# Nanobody variants against a META domain-containing protein from Methylomonas

A strand leucine, touched by two binder loops at once, marks the site on this target, a META domain-containing protein from an unclassified Methylomonas. The site also includes further leucines, a methionine, serines and several arginines. All structures and binding effects described here are computed, and none is measured.

Target sequence: MFKNFRLPRRCLLVLPLLWISACAVVDGDASVGREAQADAAIKDRVWQLSRFDADAGDESFTVGASDRYTLTLLADGSYRVKADCNRMQGAYRLESERRIALSLGAATLAECGPDSHYAQYLRQLSEVRQFEVIDKTGQLKLITDKGRLIFDPAEHEAP

Starting nanobody sequence: QVQLQESGGGLVQPGGSLRLSCAASGRTFSLVVGGWFRQAPGKGREFVASINWLVGITDYTDSVKGRFTISRDNAKNTMYLQMNNLKPEDTATYYCARGGPMRLSRGPEEYDHWGQGTQVTVSS

Predicted complex (target, then binder):
């Protein structure tokens, strides 16, 4: 019936065995592993906001290297946000194709002063639709209805 | 647990106005994202309006734009729907709902708590 699978490595086919074709299984496993690895890359670390790049017709802002504006996506499906003098937390959901949805659990809404970006930051988080990790820089991009939030990874987990 | 209770429905002539209220008990932030839906007999629930009060964003279905206004009173933990220039086609049971995700959605499946409904009838 069959004989030699010495295909060069290309693989092959696996016939029946059981083998799903080790390559196919491996490919499937590799794909699942890459998705899990991408999800793991954004979880359980502090992301520090660097800037909001607005689409045309809206206003961009930069916050510099500061931990005043952060996002942490915990592995248990909860998130935590520092928005200057305010905090927000709740649940998040990751869906296919890099989609992300944030649901509100609790938030404070104190006035942080005229130079704060807290209101715009919270507004953009409330409209987030997708995420992307930029491989070249390690930054997290959250795509919103009005632009993109760009975060730098922090060196350690949030307190 | 959040509980939602609508009020303010009734019978009104075409061109008239009504103000619906949705009172929430429980955690105040549960009504930060809220919406109004309506259901006419024999039809599914149809999106009317929604609000994200944390950031001040609203959405309306096209047939009510300019006539209906959604709003919220933080002190009373109450959401409102002001309905002006009512038409017979607005006749329905109106439901308020609390949304899950902060990004507004017109899909009823994205709302996780619902009130009992209040009837609005627009008839000569």
């Amino acid at each position: 019936m069959f004989k030699n699978f010495r295909l060069p490595r290309r693989c092959l086919l696996v016939l029946p065995l059981l083998w799903i074709s080790a390559c196919a299984v491996v490919d499937g496993d590799a794909s699942v592993g890459r998705e899990a690895q991408a999800d793991a890359a954004i979880k359980d670390r502090v992301w520090q906001l660097s800037r909001f790049d607005a689409d045309a017709g809206d206003e961009s802002f930069t916050v510099g290297a500061s931990d005043r504006y952060t996002l942490t996506l915990l592995a248990d499906g909860s998130y935590r946000v520092k928005a200057d003098c305010n905090r927000m937390q709740g649940a998040y959901r990751l869906e296919s194709e890099r989609r992300i949805a944030l649901s509100l659990g609790a938030a404070t809404l104190a006035e942080c002063g005229p130079d704060s970006h807290y209101a715009q930051y919270l507004r953009q988080l409330s409209e987030v639709r997708q995420f992307e990790v930029i491989d070249k820089t390690g930054q997290l991009k959250l795509i919103t209805d009005k632009g993109r939030l760009i975060f730098d990874p922090a060196e350690h987990e949030a307190p | 647990q959040v509980q939602l209770q609508e009020s303010g429905g009734g019978l009104v002539q075409p061109g008239g106005s009504l103000r619906l209220s949705c009172a929430a008990s429980g955690r105040t932030f549960s009504l930060v994202v809220g919406g109004w839906f309506r259901q006419a007999p024999g039809k599914g629930r149809e999106f009317v309006a929604s609000i994200n009060w944390l950031v001040g964003i609203t959405d309306y279905t096209d047939s009510v734009k300019g006539r209906f206004t959604i709003s919220r009173d933080n002190a009373k933990n109450t959401m409102y729907l002001q309905m002006n220039n009512l038409k017979p086609e607005d006749t329905a049971t109106y439901y308020c709902a609390r949304g899950g995700p902060m990004r507004l959605s017109r899909g009823p499946e994205e709302y996780d708590h619902w009130g009992q409904g209040t009837q609005v009838t627009v008839s000569s």

Numbering runs sequentially along each chain and follows no antibody scheme. The leucine is target Leu104, contacted by binder Val32 in CDR1 and Met102 in CDR3, while CDR2 meets the target helix carrying Leu122, Arg123 and Ser126. Each candidate is made from, and compared with, the reference, meaning the best design so far.

1. Lysine in place of both Val55 and Arg103 likely diminishes binding greatly, according to the model. In the reference, binder Val55 rests against target Leu122, Arg123 and Ser126, and binder Arg103, in CDR3, forms a salt bridge with target Asp145. The candidate has no reliable pose. A positive charge beside target Arg123 may be unfavorable, but the two swaps cannot be separated, and the starting design remains the reference.

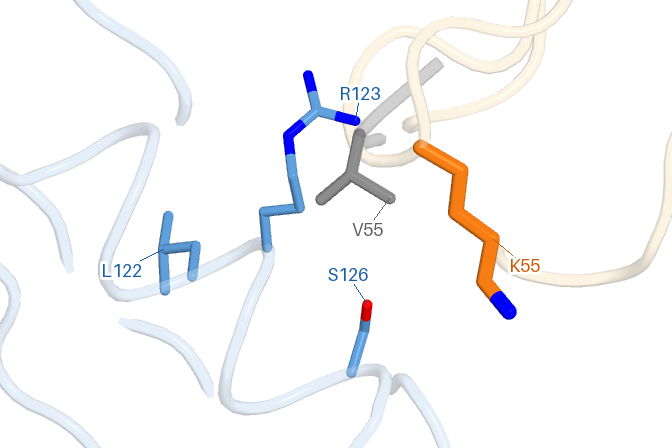
Lysine in place of binder Val55 is shown with target Leu122, Arg123 and Ser126, with the old side chain gray, the new one orange and the target residues blue. Dashes in these pictures mark polar contacts in a single prediction; only those that persist from model to model count as bonds in the text.

2. Isoleucine in place of Val55 and leucine in place of Ile57 give a computed outcome that is strongly negative for binding. Both positions lie in CDR2, where binder Ile57 contacts target Arg123 and Glu127. The new contacts are uncertain, but both swaps preserve hydrophobic character, which suggests that size or branching matters along this helix. Neither is kept.

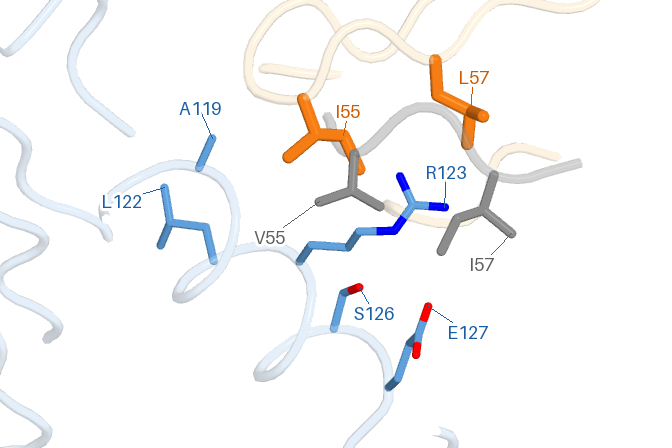
Isoleucine at binder position 55 and leucine at 57 appear with target Leu122, Arg123, Ser126 and Glu127.

3. Lysine in place of Arg27, methionine in place of Phe29 and asparagine in place of Pro101 yield a binder predicted to grip the target far less firmly. The two CDR1 residues have no consistent target contact in the reference, whereas Pro101 in CDR3 lies against target Ala101. With no dependable pose for the candidate, the contacts leave the loss unexplained. The reference stands.

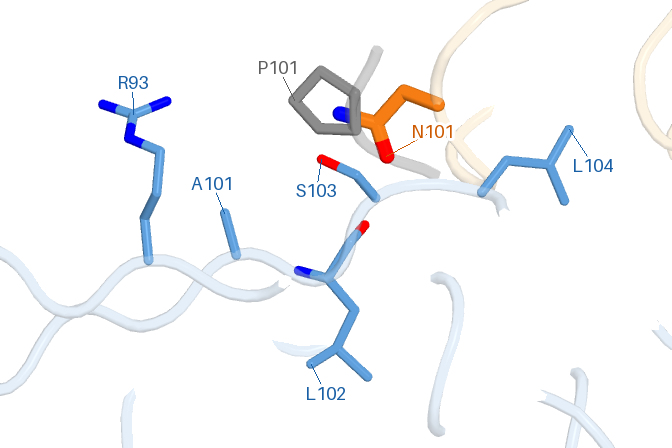
Asparagine in place of binder Pro101 is drawn with target Ala101, Leu102 and Ser103.

4. With leucine in place of Val55, serine in place of Ile57 and glutamate in place of Gly100, predicted binding goes down. These swaps alter two CDR2 contacts along with the CDR3 glycine, whose backbone hydrogen-bonds to target Ser103. The candidate cannot be placed with confidence, although a longer side chain at 55 may fit the helix poorly. All three swaps are dropped.

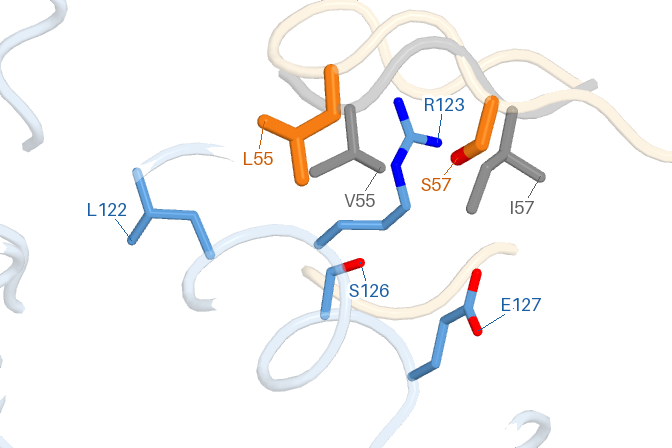
Leucine at binder position 55 and serine at 57 are shown with target Leu122, Arg123, Ser126 and Glu127.

5. For valine in place of Phe29, valine in place of Leu54 and tyrosine in place of Arg103, modelled affinity probably sinks far below the reference. Binder Leu54, in CDR2, originally touches Leu109 in a target loop. Valine has less reach, and tyrosine cannot form a salt bridge with target Asp145. Either could matter, but no trustworthy pose emerges, and the candidate is set aside.

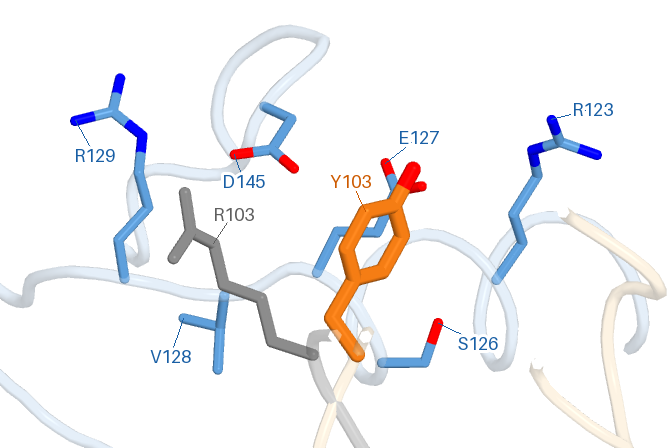
Tyrosine in place of binder Arg103, overlaid on the reference pose, appears with target Glu127, Arg129 and Asp145.

6. Glycine in place of Asn52, asparagine in place of Gly100 and methionine in place of Arg103 are predicted to be highly detrimental. Binder Asn52, in CDR2, only grazes target Ser126, while binder Arg103 lies along target Glu127 and Arg129. Methionine retains a long chain but lacks the charge that pairs with target Asp145. This is only a possible cause, since the new geometry is unresolved. The reference is unchanged.

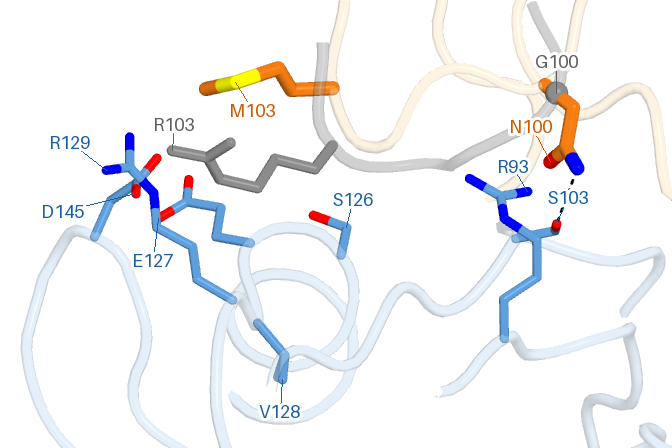
Methionine at binder position 103 and asparagine at 100 are drawn with target Ser103, Glu127, Arg129 and Asp145.

7. The model indicates that histidine in place of Arg27, leucine in place of Val55 and aspartate in place of Arg103 likely weaken binding severely. No credible pose is found. In the reference geometry, the aspartate would bring negative charge toward target Glu127 and Asp145, so repulsion plausibly contributes despite the nearby target Arg129. None of the swaps carries forward.

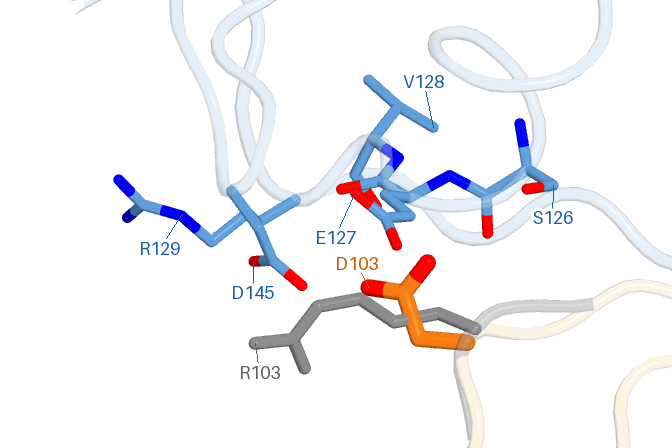
Aspartate in place of binder Arg103, overlaid on the reference pose, is shown with target Glu127, Arg129 and Asp145.

8. The computed effect of leucine in place of Val55 and glutamine in place of Glu110 is sharply negative for binding. In the reference, binder Glu110 in CDR3 forms a salt bridge with target Arg93. Glutamine has a similar shape but no charge. The candidate's placement is uncertain, and the leucine, present in two earlier losses, could equally be responsible. Both swaps are discarded.

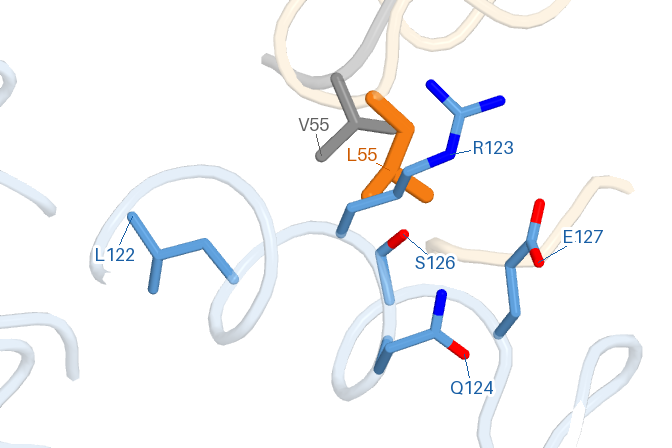
Leucine in place of binder Val55, overlaid on the reference pose, appears with target Leu122, Arg123 and Ser126.

9. Methionine in place of Leu54, leucine in place of Met102 and lysine in place of Arg103 yield a binder expected to hold the target less firmly. Binder Met102 originally sits among target Met88, Leu102, Leu104 and Ser126, and its backbone hydrogen-bonds to that of target Leu102. Each swap conserves chemical class, so shape may be the issue, though no reliable pose confirms this. The reference is retained.

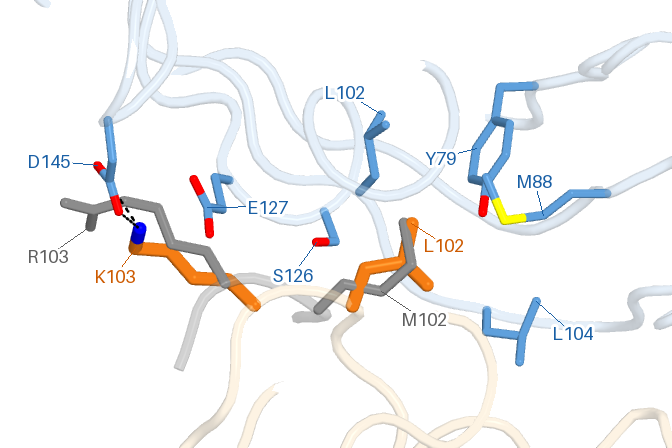
Leucine at binder position 102 and lysine at 103 are drawn with target Met88, Leu102, Leu104 and Asp145.

10. With proline in place of Ile57 and lysine in place of Arg103, predicted binding falls steeply. The new contacts cannot be assigned. Proline may distort the binder backbone facing target Arg123, and lysine, although positive, lacks the broad hydrogen-bonding group that arginine offers target Asp145. Neither swap is adopted.

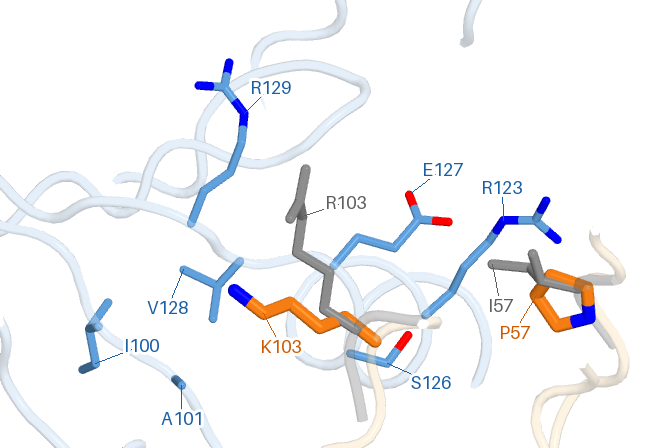
Lysine at binder position 103 and proline at 57, overlaid on the reference pose, appear with target Arg123, Glu127 and Arg129.

11. Given leucine in place of Pro101, isoleucine in place of Met102 and glutamate in place of Arg103, computed affinity probably drops far below the reference. This CDR3 stretch originally makes backbone hydrogen bonds to target Leu102 and Ser126. The candidate has no well-defined pose. Charge reversal near target Asp145 is again a possible cause, but the neighboring swaps cannot be judged individually. The starting design stays as the reference.

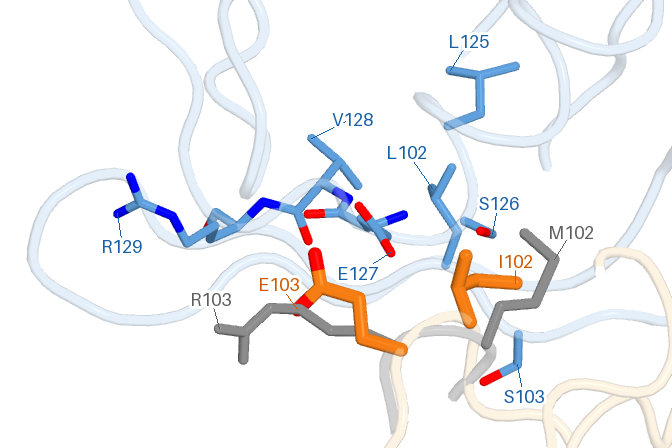
Isoleucine at binder position 102 and glutamate at 103, overlaid on the reference pose, are shown with target Leu102, Ser126 and Glu127.

12. Threonine in place of Ile57 and serine in place of Gly100 are predicted to be beneficial. Binder Thr57 keeps the contact with target Arg123 and gives up the one with Glu127. Where the glycine bonded to target Ser103, binder Ser100 makes a backbone-to-backbone hydrogen bond with target Leu104. Binder Arg103 also gains a hydrogen bond to the backbone of target Glu127. CDR3 may therefore sit better along the target strand, although neither swap is tested alone. This candidate becomes the reference.

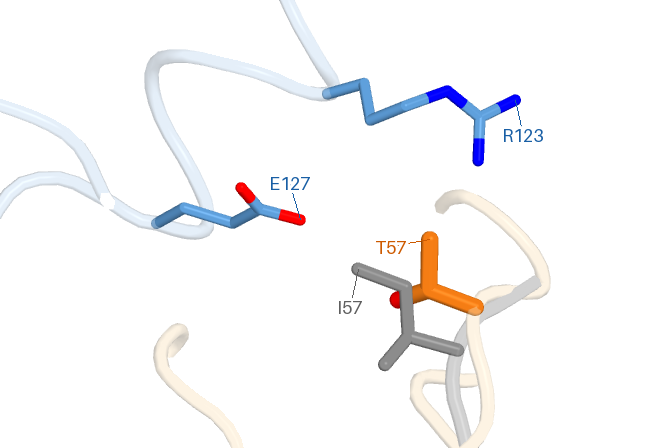
Threonine in place of binder Ile57 is drawn with target Arg123 and Glu127.

13. According to the model, glutamate in place of Phe29, isoleucine in place of Leu54 and phenylalanine in place of Met102 likely enhance binding. Binder Phe102 preserves the backbone bond and the contacts with target Met88, Leu102 and Ser126, while trading target Ser103 and Leu104 for Leu125. Binder position 29 remains marginal, and Ile54 only brushes target Leu104, Ala107 and Leu109. The rigid nonpolar ring may better fill the space between strand and helix, but its contribution is not isolated. All three swaps enter the reference.

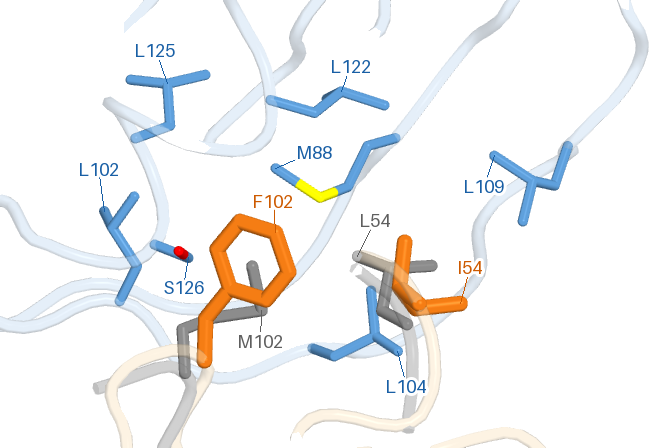
Phenylalanine at binder position 102 and isoleucine at 54 appear with target Met88, Leu102, Leu109 and Leu125.

14. Tyrosine in place of Asn52, threonine in place of Ser100 and tyrosine in place of Phe102 are computed to be strongly negative for binding. The pose shifts, and binder Tyr102 leaves target Met88, Leu125 and Ser126 to lie against Arg93, Ala101, Leu102 and Ser103. The backbone bonds at binder positions 100 and 102 disappear, as does the salt bridge to target Asp145. New contacts, including those of binder Tyr52 with target Leu104 and the Gly105 backbone, apparently do not compensate. The hydroxyl at 102 may suit the nonpolar patch poorly, or added bulk at 52 or 100 may displace the binder. Candidate 13 remains the reference.

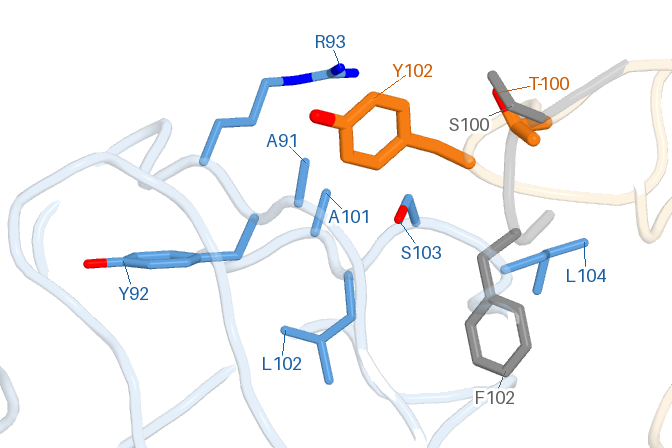
Tyrosine at binder position 102 and threonine at 100 are shown with target Arg93, Ala101, Leu102 and Ser103, with the previous binder overlaid on the new pose.

15. Alanine in place of Val32, leucine in place of Pro101 and glutamine in place of Asp112 yield a binder predicted to grip more firmly. Binder Ala32 still meets target Leu104, binder Leu101 only skims the strand, and position 112 in CDR3 has no persistent contact before or after. The gains appear elsewhere: binder Ile54 settles against target Leu104 and Leu109, and binder Arg103 hydrogen-bonds to the backbone of target Val128. This suggests an indirect adjustment of the loops. The candidate becomes the reference.

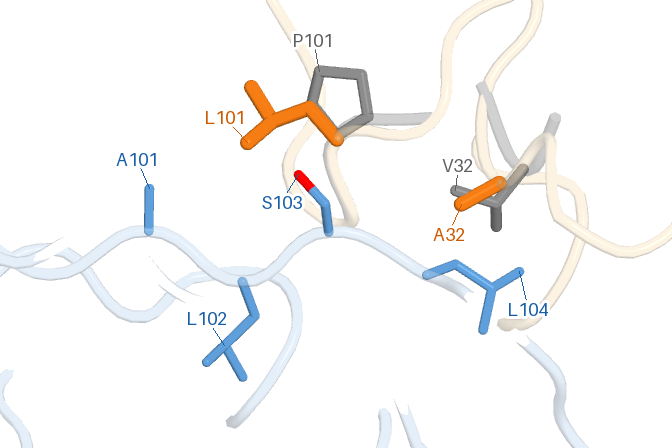
Leucine at binder position 101 and alanine at 32 are drawn with target Ala101, Leu102, Ser103 and Leu104.

16. With valine in place of Leu101 and methionine in place of Phe102, predicted binding goes down sharply. Binder Val101 stays peripheral, and Met102 keeps the backbone bond but exchanges target Leu125 for Leu104. Binder Ile54 loses its packing against target Leu104 and Leu109, and binder Val55 loses target Leu122. Like charges also draw close, binder Arg103 to target Arg93 and binder Glu110 to target Glu95. The result supports a role for the phenylalanine ring, though valine may contribute. Neither swap is kept.

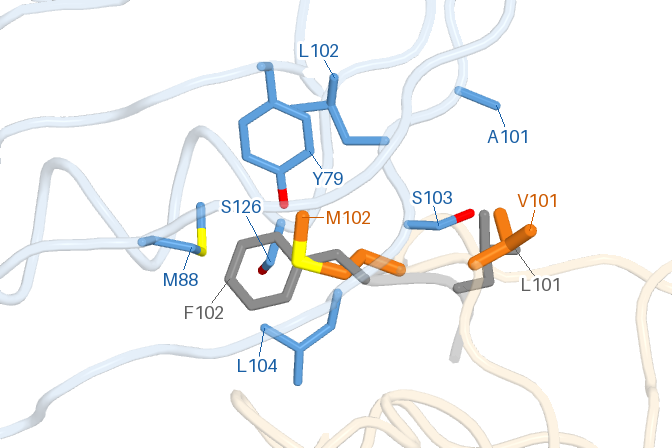
Methionine at binder position 102 and valine at 101 appear with target Met88, Leu102, Leu104 and Ser126.

Candidate 15 is the best design overall, with predicted binding far better than that of the starting nanobody. Its new residues are Glu29, Ala32, Ile54, Thr57, Ser100, Leu101, Phe102 and Gln112, and its interface is modelled with confidence.

Final nanobody sequence: QVQLQESGGGLVQPGGSLRLSCAASGRTESLAVGGWFRQAPGKGREFVASINWIVGTTDYTDSVKGRFTISRDNAKNTMYLQMNNLKPEDTATYYCARGSLFRLSRGPEEYQHWGQGTQVTVSS

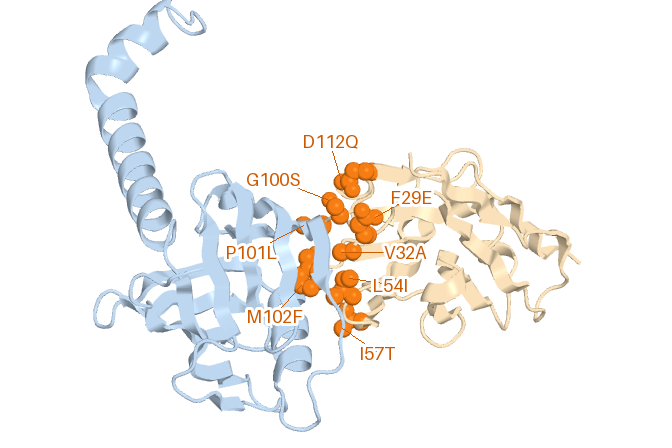
The whole final complex is shown with the target pale blue, the binder pale orange and the side chains that differ from the start as orange spheres.

For this target, the predictions favor a CDR3 whose backbone pairs with the target strand, through binder Ser100 with target Leu104 and binder Phe102 with target Leu102. They favor a nonpolar ring at binder position 102, reaching target Met88 and Leu125. Small or medium binder side chains surround this core: Ala32 and Ile54 on target Leu104, Val55 on target Leu122 and Arg123, and Thr57 on target Arg123. At the edges, binder Glu110 pairs with target Arg93, and binder Arg103 bonds to the backbone of target Val128, although its earlier salt bridge is not among the final contacts.

The predictions disfavor every candidate that replaces binder Arg103, enlarges Val55 or neutralizes Glu110, as well as those that exchange Phe102 for tyrosine or methionine. These cautions rest on combined swaps, and context matters: leucine at binder position 101 appears in both a large predicted loss and a predicted gain.